Side-chain changes in a nanobody against a bacterial ferredoxin

The target is a ferredoxin from a Calditrichota bacterium, and the binder is a nanobody. The binding site lies in the target's loops.

Target sequence: MDPASFYYYFKIVMKKFNVTLILPDEKQYTLQVPEDQHILDIALKAGIDLPYSCLQGWCLSCAAKIIRGTINQEDSLRYFEEDRKEGFALLCTGKPESDLVLRTHANEEMRNSRQKLKLPHPKGKWGH

Starting nanobody: EVQLVESGGGLVQAGGSLRLSCVASGITLDDNYVAWYRQPPGNERDWVATILDDDTYYADSVKGRFTVSRDNAKNTLYLQMNSLEPEDTATYYCWDADDLIWGQGTLVTVSS

Predicted complex (target, then binder):
Amino acid sequence: MDPASFYYYFKIVMKKFNVTLILPDEKQYTLQVPEDQHILDIALKAGIDLPYSCLQGWCLSCAAKIIRGTINQEDSLRYFEEDRKEGFALLCTGKPESDLVLRTHANEEMRNSRQKLKLPHPKGKWGH
Amino acid sequence: EVQLVESGGGLVQAGGSLRLSCVASGITLDDNYVAWYRQPPGNERDWVATILDDDTYYADSVKGRFTVSRDNAKNTLYLQMNSLEPEDTATYYCWDADDLIWGQGTLVTVSS
Repeated sequence: MDPASFYYYFKIVMKKFNVTLILPDEKQYTLQVPEDQHILDIALKAGIDLPYSCLQGWCLSCAAKIIRGTINQEDSLRYFEEDRKEGFALLCTGKPESDLVLRTHANEEMRNSRQKLKLPHPKGKWGH
Repeated sequence: EVQLVESGGGLVQAGGSLRLSCVASGITLDDNYVAWYRQPPGNERDWVATILDDDTYYADSVKGRFTVSRDNAKNTLYLQMNSLEPEDTATYYCWDADDLIWGQGTLVTVSS
């Protein structure tokens, strides 16, 4: 392989990050998630039972609390800078920008944060 | 009581058109996030189209072919589906984010 081909090949190799999910029973899973993939998709394919509904970054069903790391939320219909400052992520539209540690099942916590900040939020009950 | 009822599904040839309806009772569809989702046979539920605060959004796979709209007088959400492809075969569901509730679904089958 000549130097130019090697350099080009190396530049297009997609980064992957370790994403650790901490569930309510304190069980932990670590997944390798490509930087261009949604965390929820990878988790569901791995057999991890996580809540979701709208898949568009609105209903908060997939909400998680960020313990460590940074996350891209550009695919979300309604993700506010205040959500980031309060340390929330939406897994259905979230892509890793670093290794991540996330506490799942944060939907009520994120809704409470939205209410306190007078931001739009769902008002109904989450089903199983 | 909130209820969402989809209708208008059926069998259609590729290249054809269908219009789906979702009639709501117990809520108004003019408030917030209302959307169409679909579940292909043996697959996970996918997002299709949304009305949020009178703006419309579409999945890349349906842009230019599908149109979501709302008739407030009839409390009804519509999905106009044109240029249908076999990959559009799915059960289509209406979703209301304010009440976090789904309709029963209406089956669309697109044959080659």

Residues are numbered sequentially along each chain, without an antibody numbering scheme. The site takes in three stretches of the target: S53 to S61, D75 to R78, and H121 to W126. All structures and binding outcomes here are computed estimates, and none has been measured. Every change is made in the binder, and each mutant is compared with the template, the best design so far.

Think of Y33M, in CDR1, as a neutral change for predicted binding. The tyrosine lies against target W58 and L77, while methionine keeps only W58. Elsewhere, the salt bridge from binder D53 to target R78 is among the contacts lost, and binder L100 picks up target C59. A long, flexible side chain seems an adequate substitute in this setting, and the template stays.

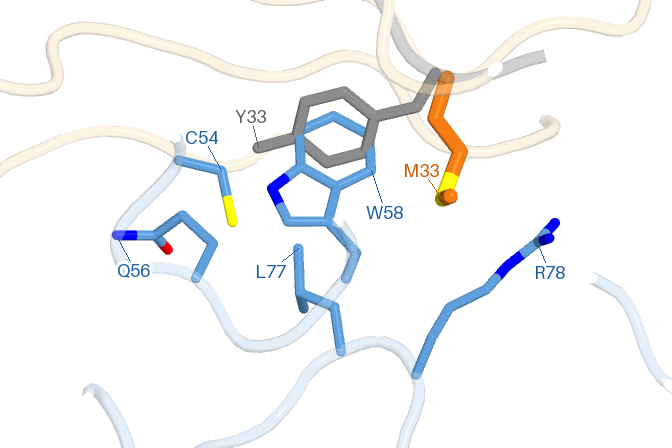
Y33M near target Q56, W58 and L77, with the old side chain gray, the new one orange and target residues blue. The close-ups each come from a single predicted structure, whose polar contacts are dashed; the discussion ignores those that don't recur across predictions.

Under D53F, in CDR2, predicted binding is worse. The aspartate forms a salt bridge with target R78, and the mutant cannot be placed reliably on the target. Phenylalanine brings bulk and no charge to a polar spot, which may explain the result, although Y33M loses the same bridge without penalty.

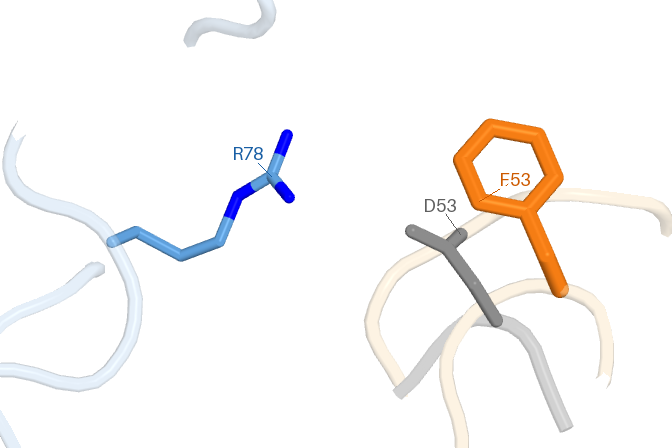
D53F beside target R78.

The CDR3 mutant D99S comes out at parity in predicted affinity. Aspartate and serine both only graze target G124 and K125, so the aspartate probably contributes little. Neighbouring binder D98 gains a salt bridge with target K123, but that brings no clear advantage, and the change is not kept.

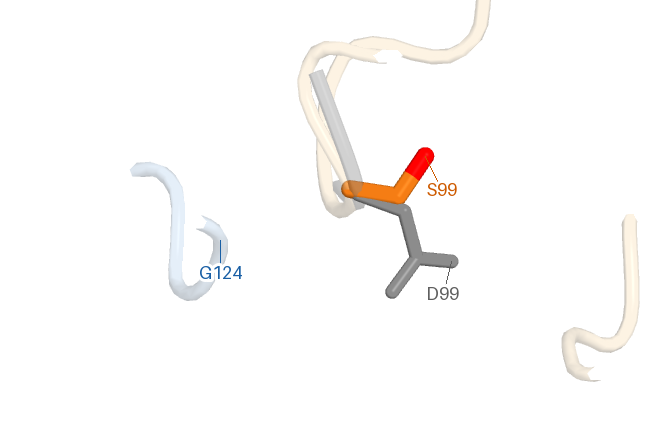
D99S beside target G124.

Introducing T50K into CDR2 decreases the predicted affinity. The threonine has no consistent contact with the target, and the lysine mutant has no dependable binding arrangement. The contacts do not explain the loss, though a long, charged side chain may be hard to accommodate here.

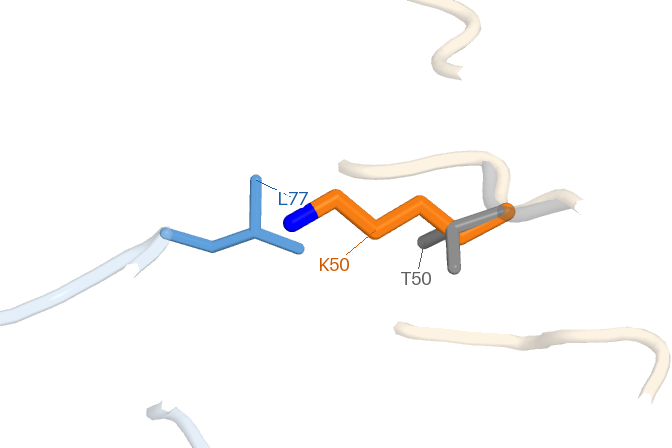
T50K, overlaid on the template's pose, near target L77.

If Y57N/L100N is made, the binder is expected to bind less well. In the template, Y57 of CDR2 rests on target L77, and L100 of CDR3 sits against target P122, G124 and W126. Both become small and polar, and the modelled complex turns uncertain. This mutant alone cannot tell us which change is responsible.

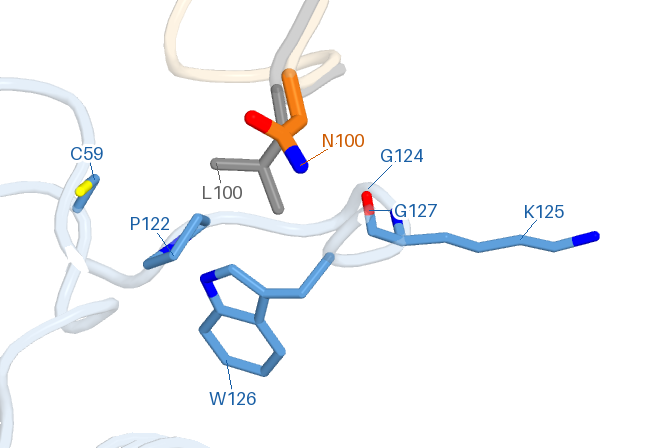
L100N from the double mutant, overlaid on the template's pose, near target P122, G124 and W126.

For L100N alone, the predicted verdict is an impaired binder. Again there is no trustworthy placement, so this change is enough to do harm by itself. The proline and tryptophan rings of target P122 and W126 offer a largely nonpolar surface, which plausibly suits leucine better than an amide that needs hydrogen-bond partners.

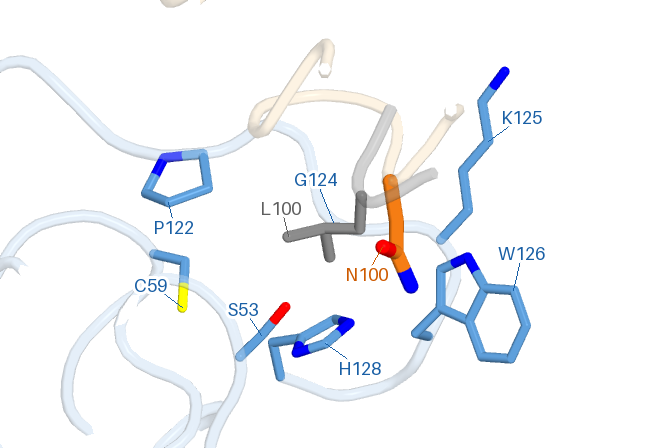
L100N near target C59, P122, G124 and W126.

Think of D53Q as a downgrade to predicted binding. Glutamine is polar, but it is longer than aspartate and cannot form a salt bridge with target R78, and the mutant's position on the target is unresolved. Together with D53F, this suggests a preference for a short, acidic side chain here.

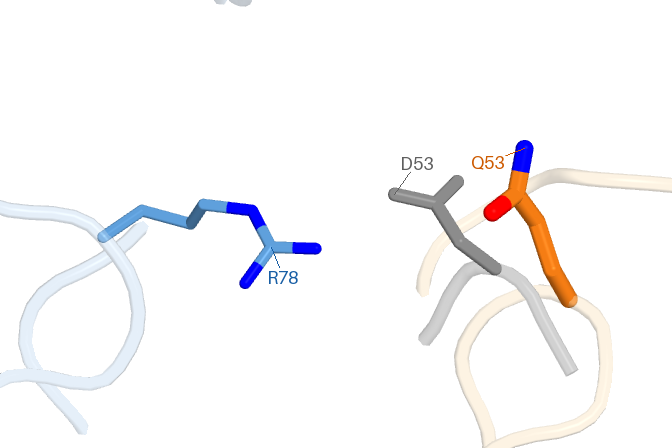
D53Q, overlaid on the template's pose, beside target R78.

Under N32G, in CDR1, predicted binding is essentially unaffected. The asparagine only brushes target W58, and glycine makes no regular contact. Binder L52 and D53 also lose touch with target R78 at no evident cost, another sign that the salt bridge is not the whole story at position 53. The starting design remains the template.

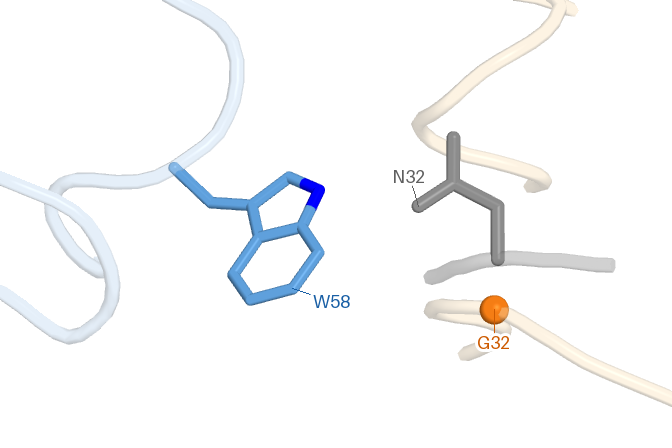
N32G near target W58.

The mutant L100F shows a gain in predicted affinity. Phenylalanine keeps the leucine's contacts with target P122, G124 and W126 and extends to C59 and K125. The larger ring appears to fill this nonpolar patch more completely, which agrees with the poor showing of asparagine. L100F joins the template.

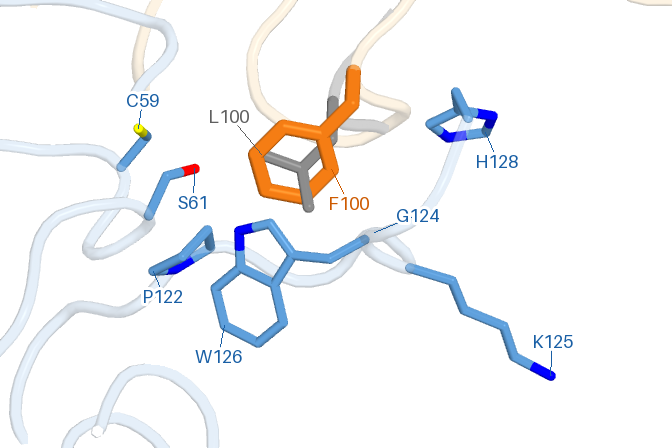
L100F among target C59, P122, G124, K125 and W126.

Introducing Y57N into this template sharply decreases the predicted affinity. The tyrosine covers target L77, and with asparagine in its place no convincing complex emerges. This isolates the other half of the earlier double mutant. Asparagine is probably too short and polar to cover the leucine.

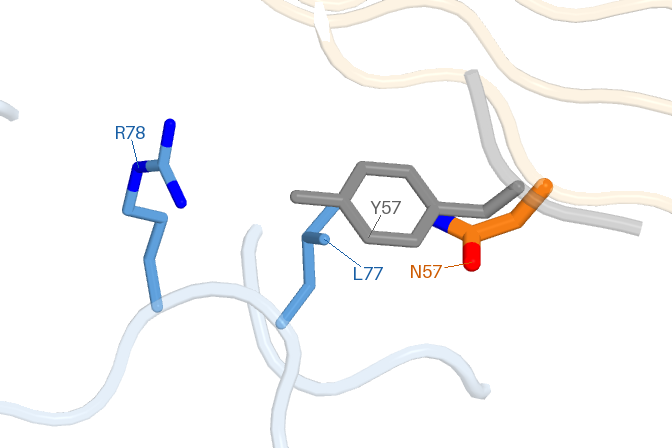
Y57N near target L77 and R78.

If Y33F/F100M is made, the binder is expected to bind much less well. At position 33, removing the hydroxyl shifts the contacts from target C54 and W58 to Q56, W58 and L77. At position 100, methionine holds the target's P122, G124, K125 and W126 but lets go of C59. Losing the ring there may matter, but neither change is tested alone, so the blame cannot be assigned.

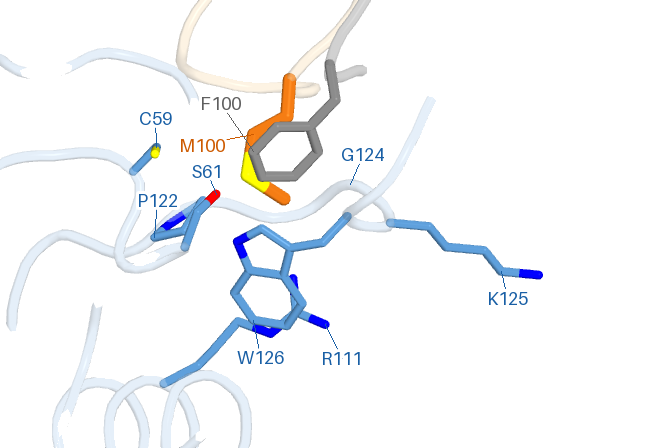
F100M from the double mutant, near target C59, P122, K125 and W126.

For Y57S, the predicted verdict is a severely impaired binder. Serine removes the ring that lies on target L77, and the model finds no reliable way to seat the mutant. As with asparagine, the likely trouble is a side chain with too little reach.

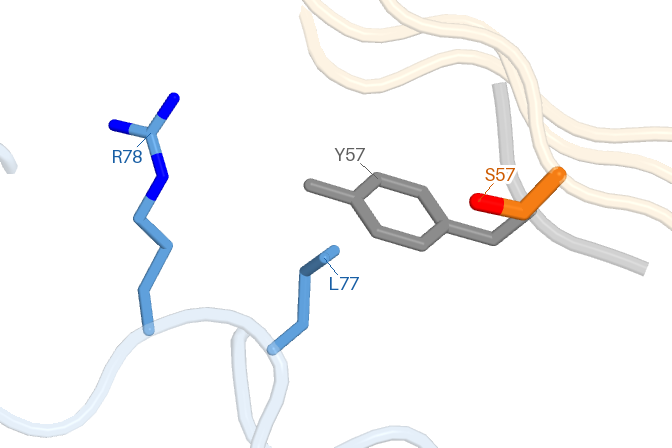
Y57S near target L77 and R78.

Think of L52Y, in CDR2, as a large downgrade to predicted binding. The template's leucine nestles among target W58, L77 and R78, whereas the tyrosine mutant has no well-defined binding mode. The space may be too tight for a rigid ring with a hydroxyl, so the extra bulk that suits position 100 is no general rule.

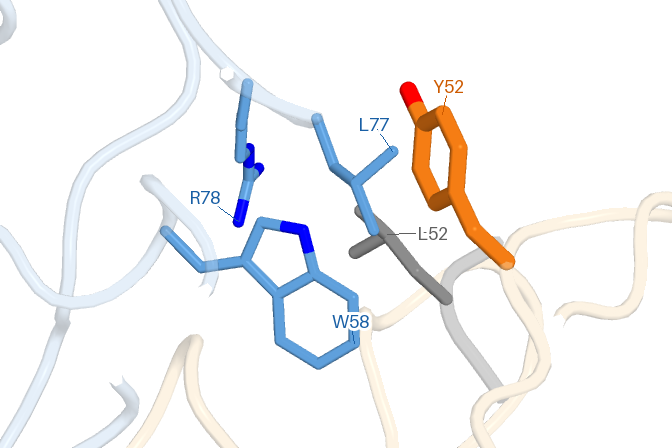
L52Y among target W58, L77 and R78.

Under Y57R/W95H, predicted binding is far better. Arginine keeps the tyrosine's contact with target L77 and adds hydrogen bonds to the backbone of target D75 and S76. Its long hydrocarbon stem can cover the leucine while its tip donates to backbone carbonyls, a combination that asparagine and serine seem too short to offer. In CDR3, W95 lies against target S53, C54 and C59, and the smaller histidine trades this for a hydrogen bond to S53.

Other contacts shift too: binder D31 gains a salt bridge with target K123, binder D98 gains a hydrogen bond to target W58, and binder A97 stops resting against that tryptophan. The credit belongs to the pair, since neither change is tested separately, and both enter the template.

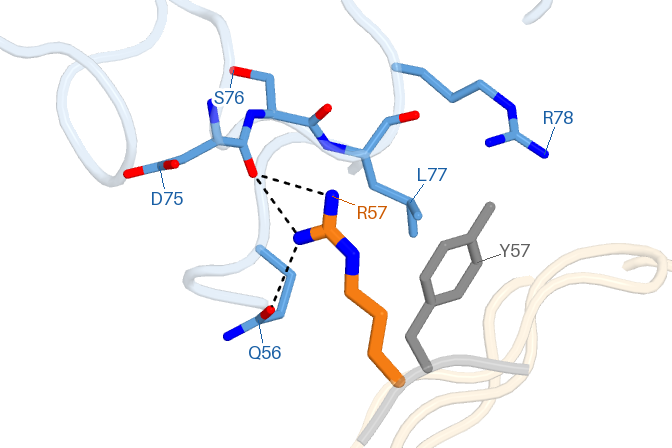
Y57R from the double mutant, near target Q56, D75, S76 and L77.

The mutant D99Y shows a gain in predicted affinity. The aspartate hardly meets target K123 and G124, while tyrosine lies against both. Binder N32 and D98 also draw closer to K123, although binder R57 loses its bond to target S76. An aromatic ring can rest along a lysine's stem and a glycine's exposed backbone, which may be why it helps where serine, in an earlier template, makes no difference. D99Y is carried forward.

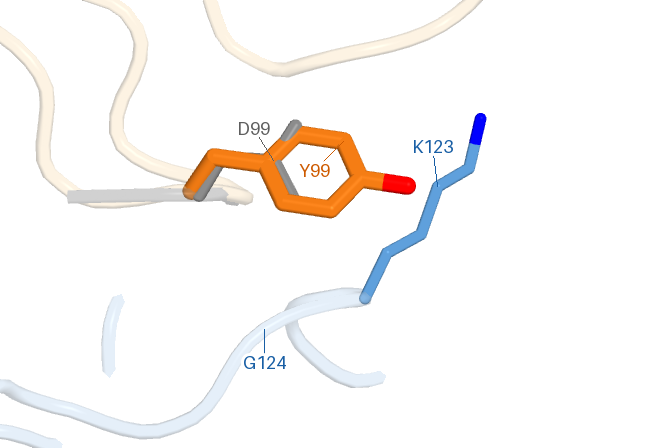
D99Y beside target K123 and G124.

Introducing Y33L greatly decreases the predicted affinity. In this template the tyrosine spans target C54, Q56, W58 and L77, and leucine touches only W58. Among other rearrangements, the backbone of binder A97 loses its hydrogen bond to W58. Methionine also keeps only W58 yet is tolerated in the starting design, so either its flexibility helps or the interface has come to depend more on the tyrosine.

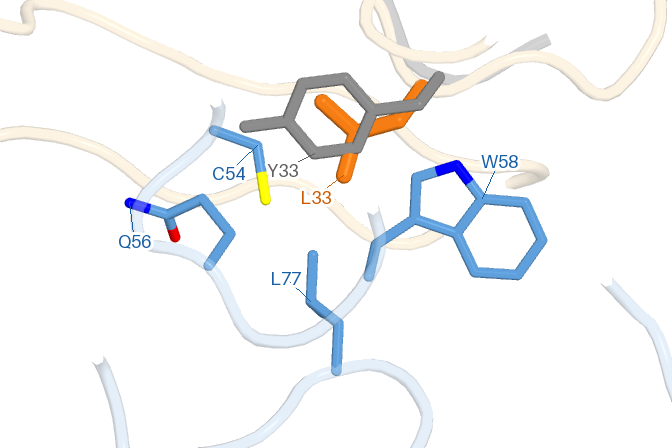
Y33L near target C54, Q56, W58 and L77.

If Y33I/D98G is made, the binder is expected to bind far less well. Isoleucine retains target C54, Q56 and W58 but misses L77. Glycine preserves the backbone-to-backbone hydrogen bonds with target K123 and G124, while giving up the aspartate's other contacts with W58 and K123. Binder D31 and N32 also release K123. A looser hold on this lysine may contribute, but the effects of the two changes cannot be separated.

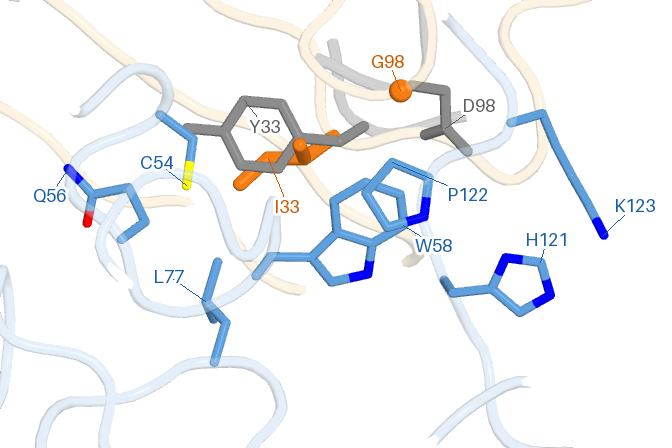
Y33I/D98G near target Q56, W58, L77 and K123.

For Y33T, the predicted verdict is a severely impaired binder. Threonine touches and hydrogen-bonds to target W58 but abandons C54, Q56 and L77. In CDR2, binder L52 loses target W58, D55 its salt bridge with target R78, and R57 its bond to target Q56. A new hydrogen bond apparently cannot replace the breadth of the ring, and the template keeps Y33.

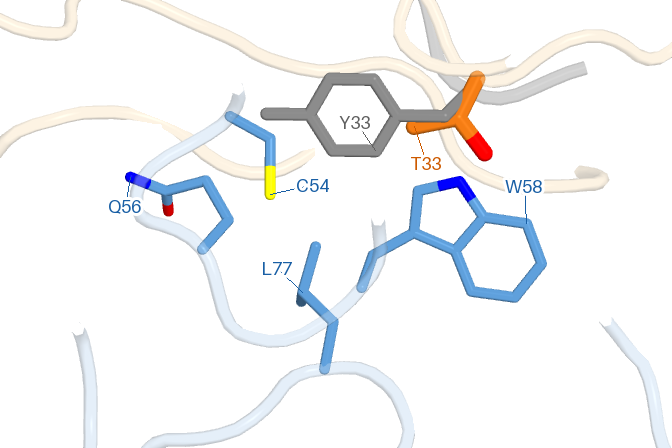
Y33T near target C54, Q56, W58 and L77.

The best design overall is Y57R/W95H/D99Y/L100F. It is predicted to bind far better than the starting nanobody, and its interface is modelled with confidence.

Final sequence: EVQLVESGGGLVQAGGSLRLSCVASGITLDDNYVAWYRQPPGNERDWVATILDDDTRYADSVKGRFTVSRDNAKNTLYLQMNSLEPEDTATYYCHDADYFIWGQGTLVTVSS

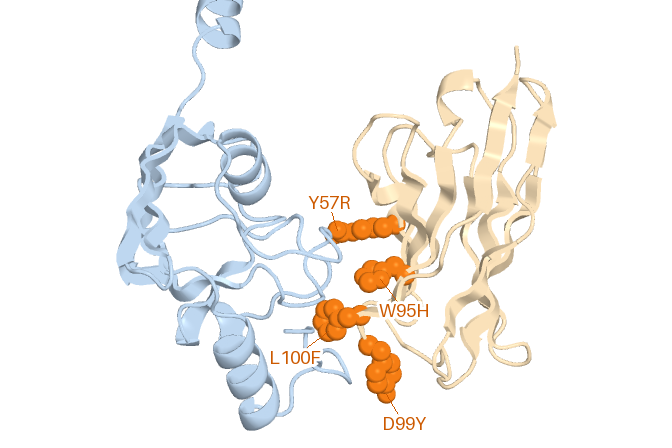
The whole final complex, with the target pale blue, the binder pale orange and the side chains that differ from the start as orange spheres.

Against the target's P122 to W126 stretch, the predictions favor aromatic side chains in CDR3: F100 on the nonpolar patch that extends to target C59, and Y99 along target K123 and G124. Binder D98 ties into the backbone there, while binder D30, D31 and N32 gather around target K123 with salt bridges and a hydrogen bond.

Around target W58 and L77, they favor the broad ring of binder Y33, a compact leucine at 52, and a long side chain at 57. The best combination pairs R57, which covers target L77 and bonds to Q56 and the D75 backbone, with H95, which bonds to target S53. Binder D53 and D55 meet the charge of target R78, and framework Y37 and W47, neither of them varied, support target C54 and Q56.

The predictions argue against small polar residues at binder position 57, asparagine at 100, tyrosine at 52, lysine at 50, and phenylalanine or glutamine at 53. In the final interface, they also argue against replacing Y33 with a shorter, branched side chain such as leucine or threonine.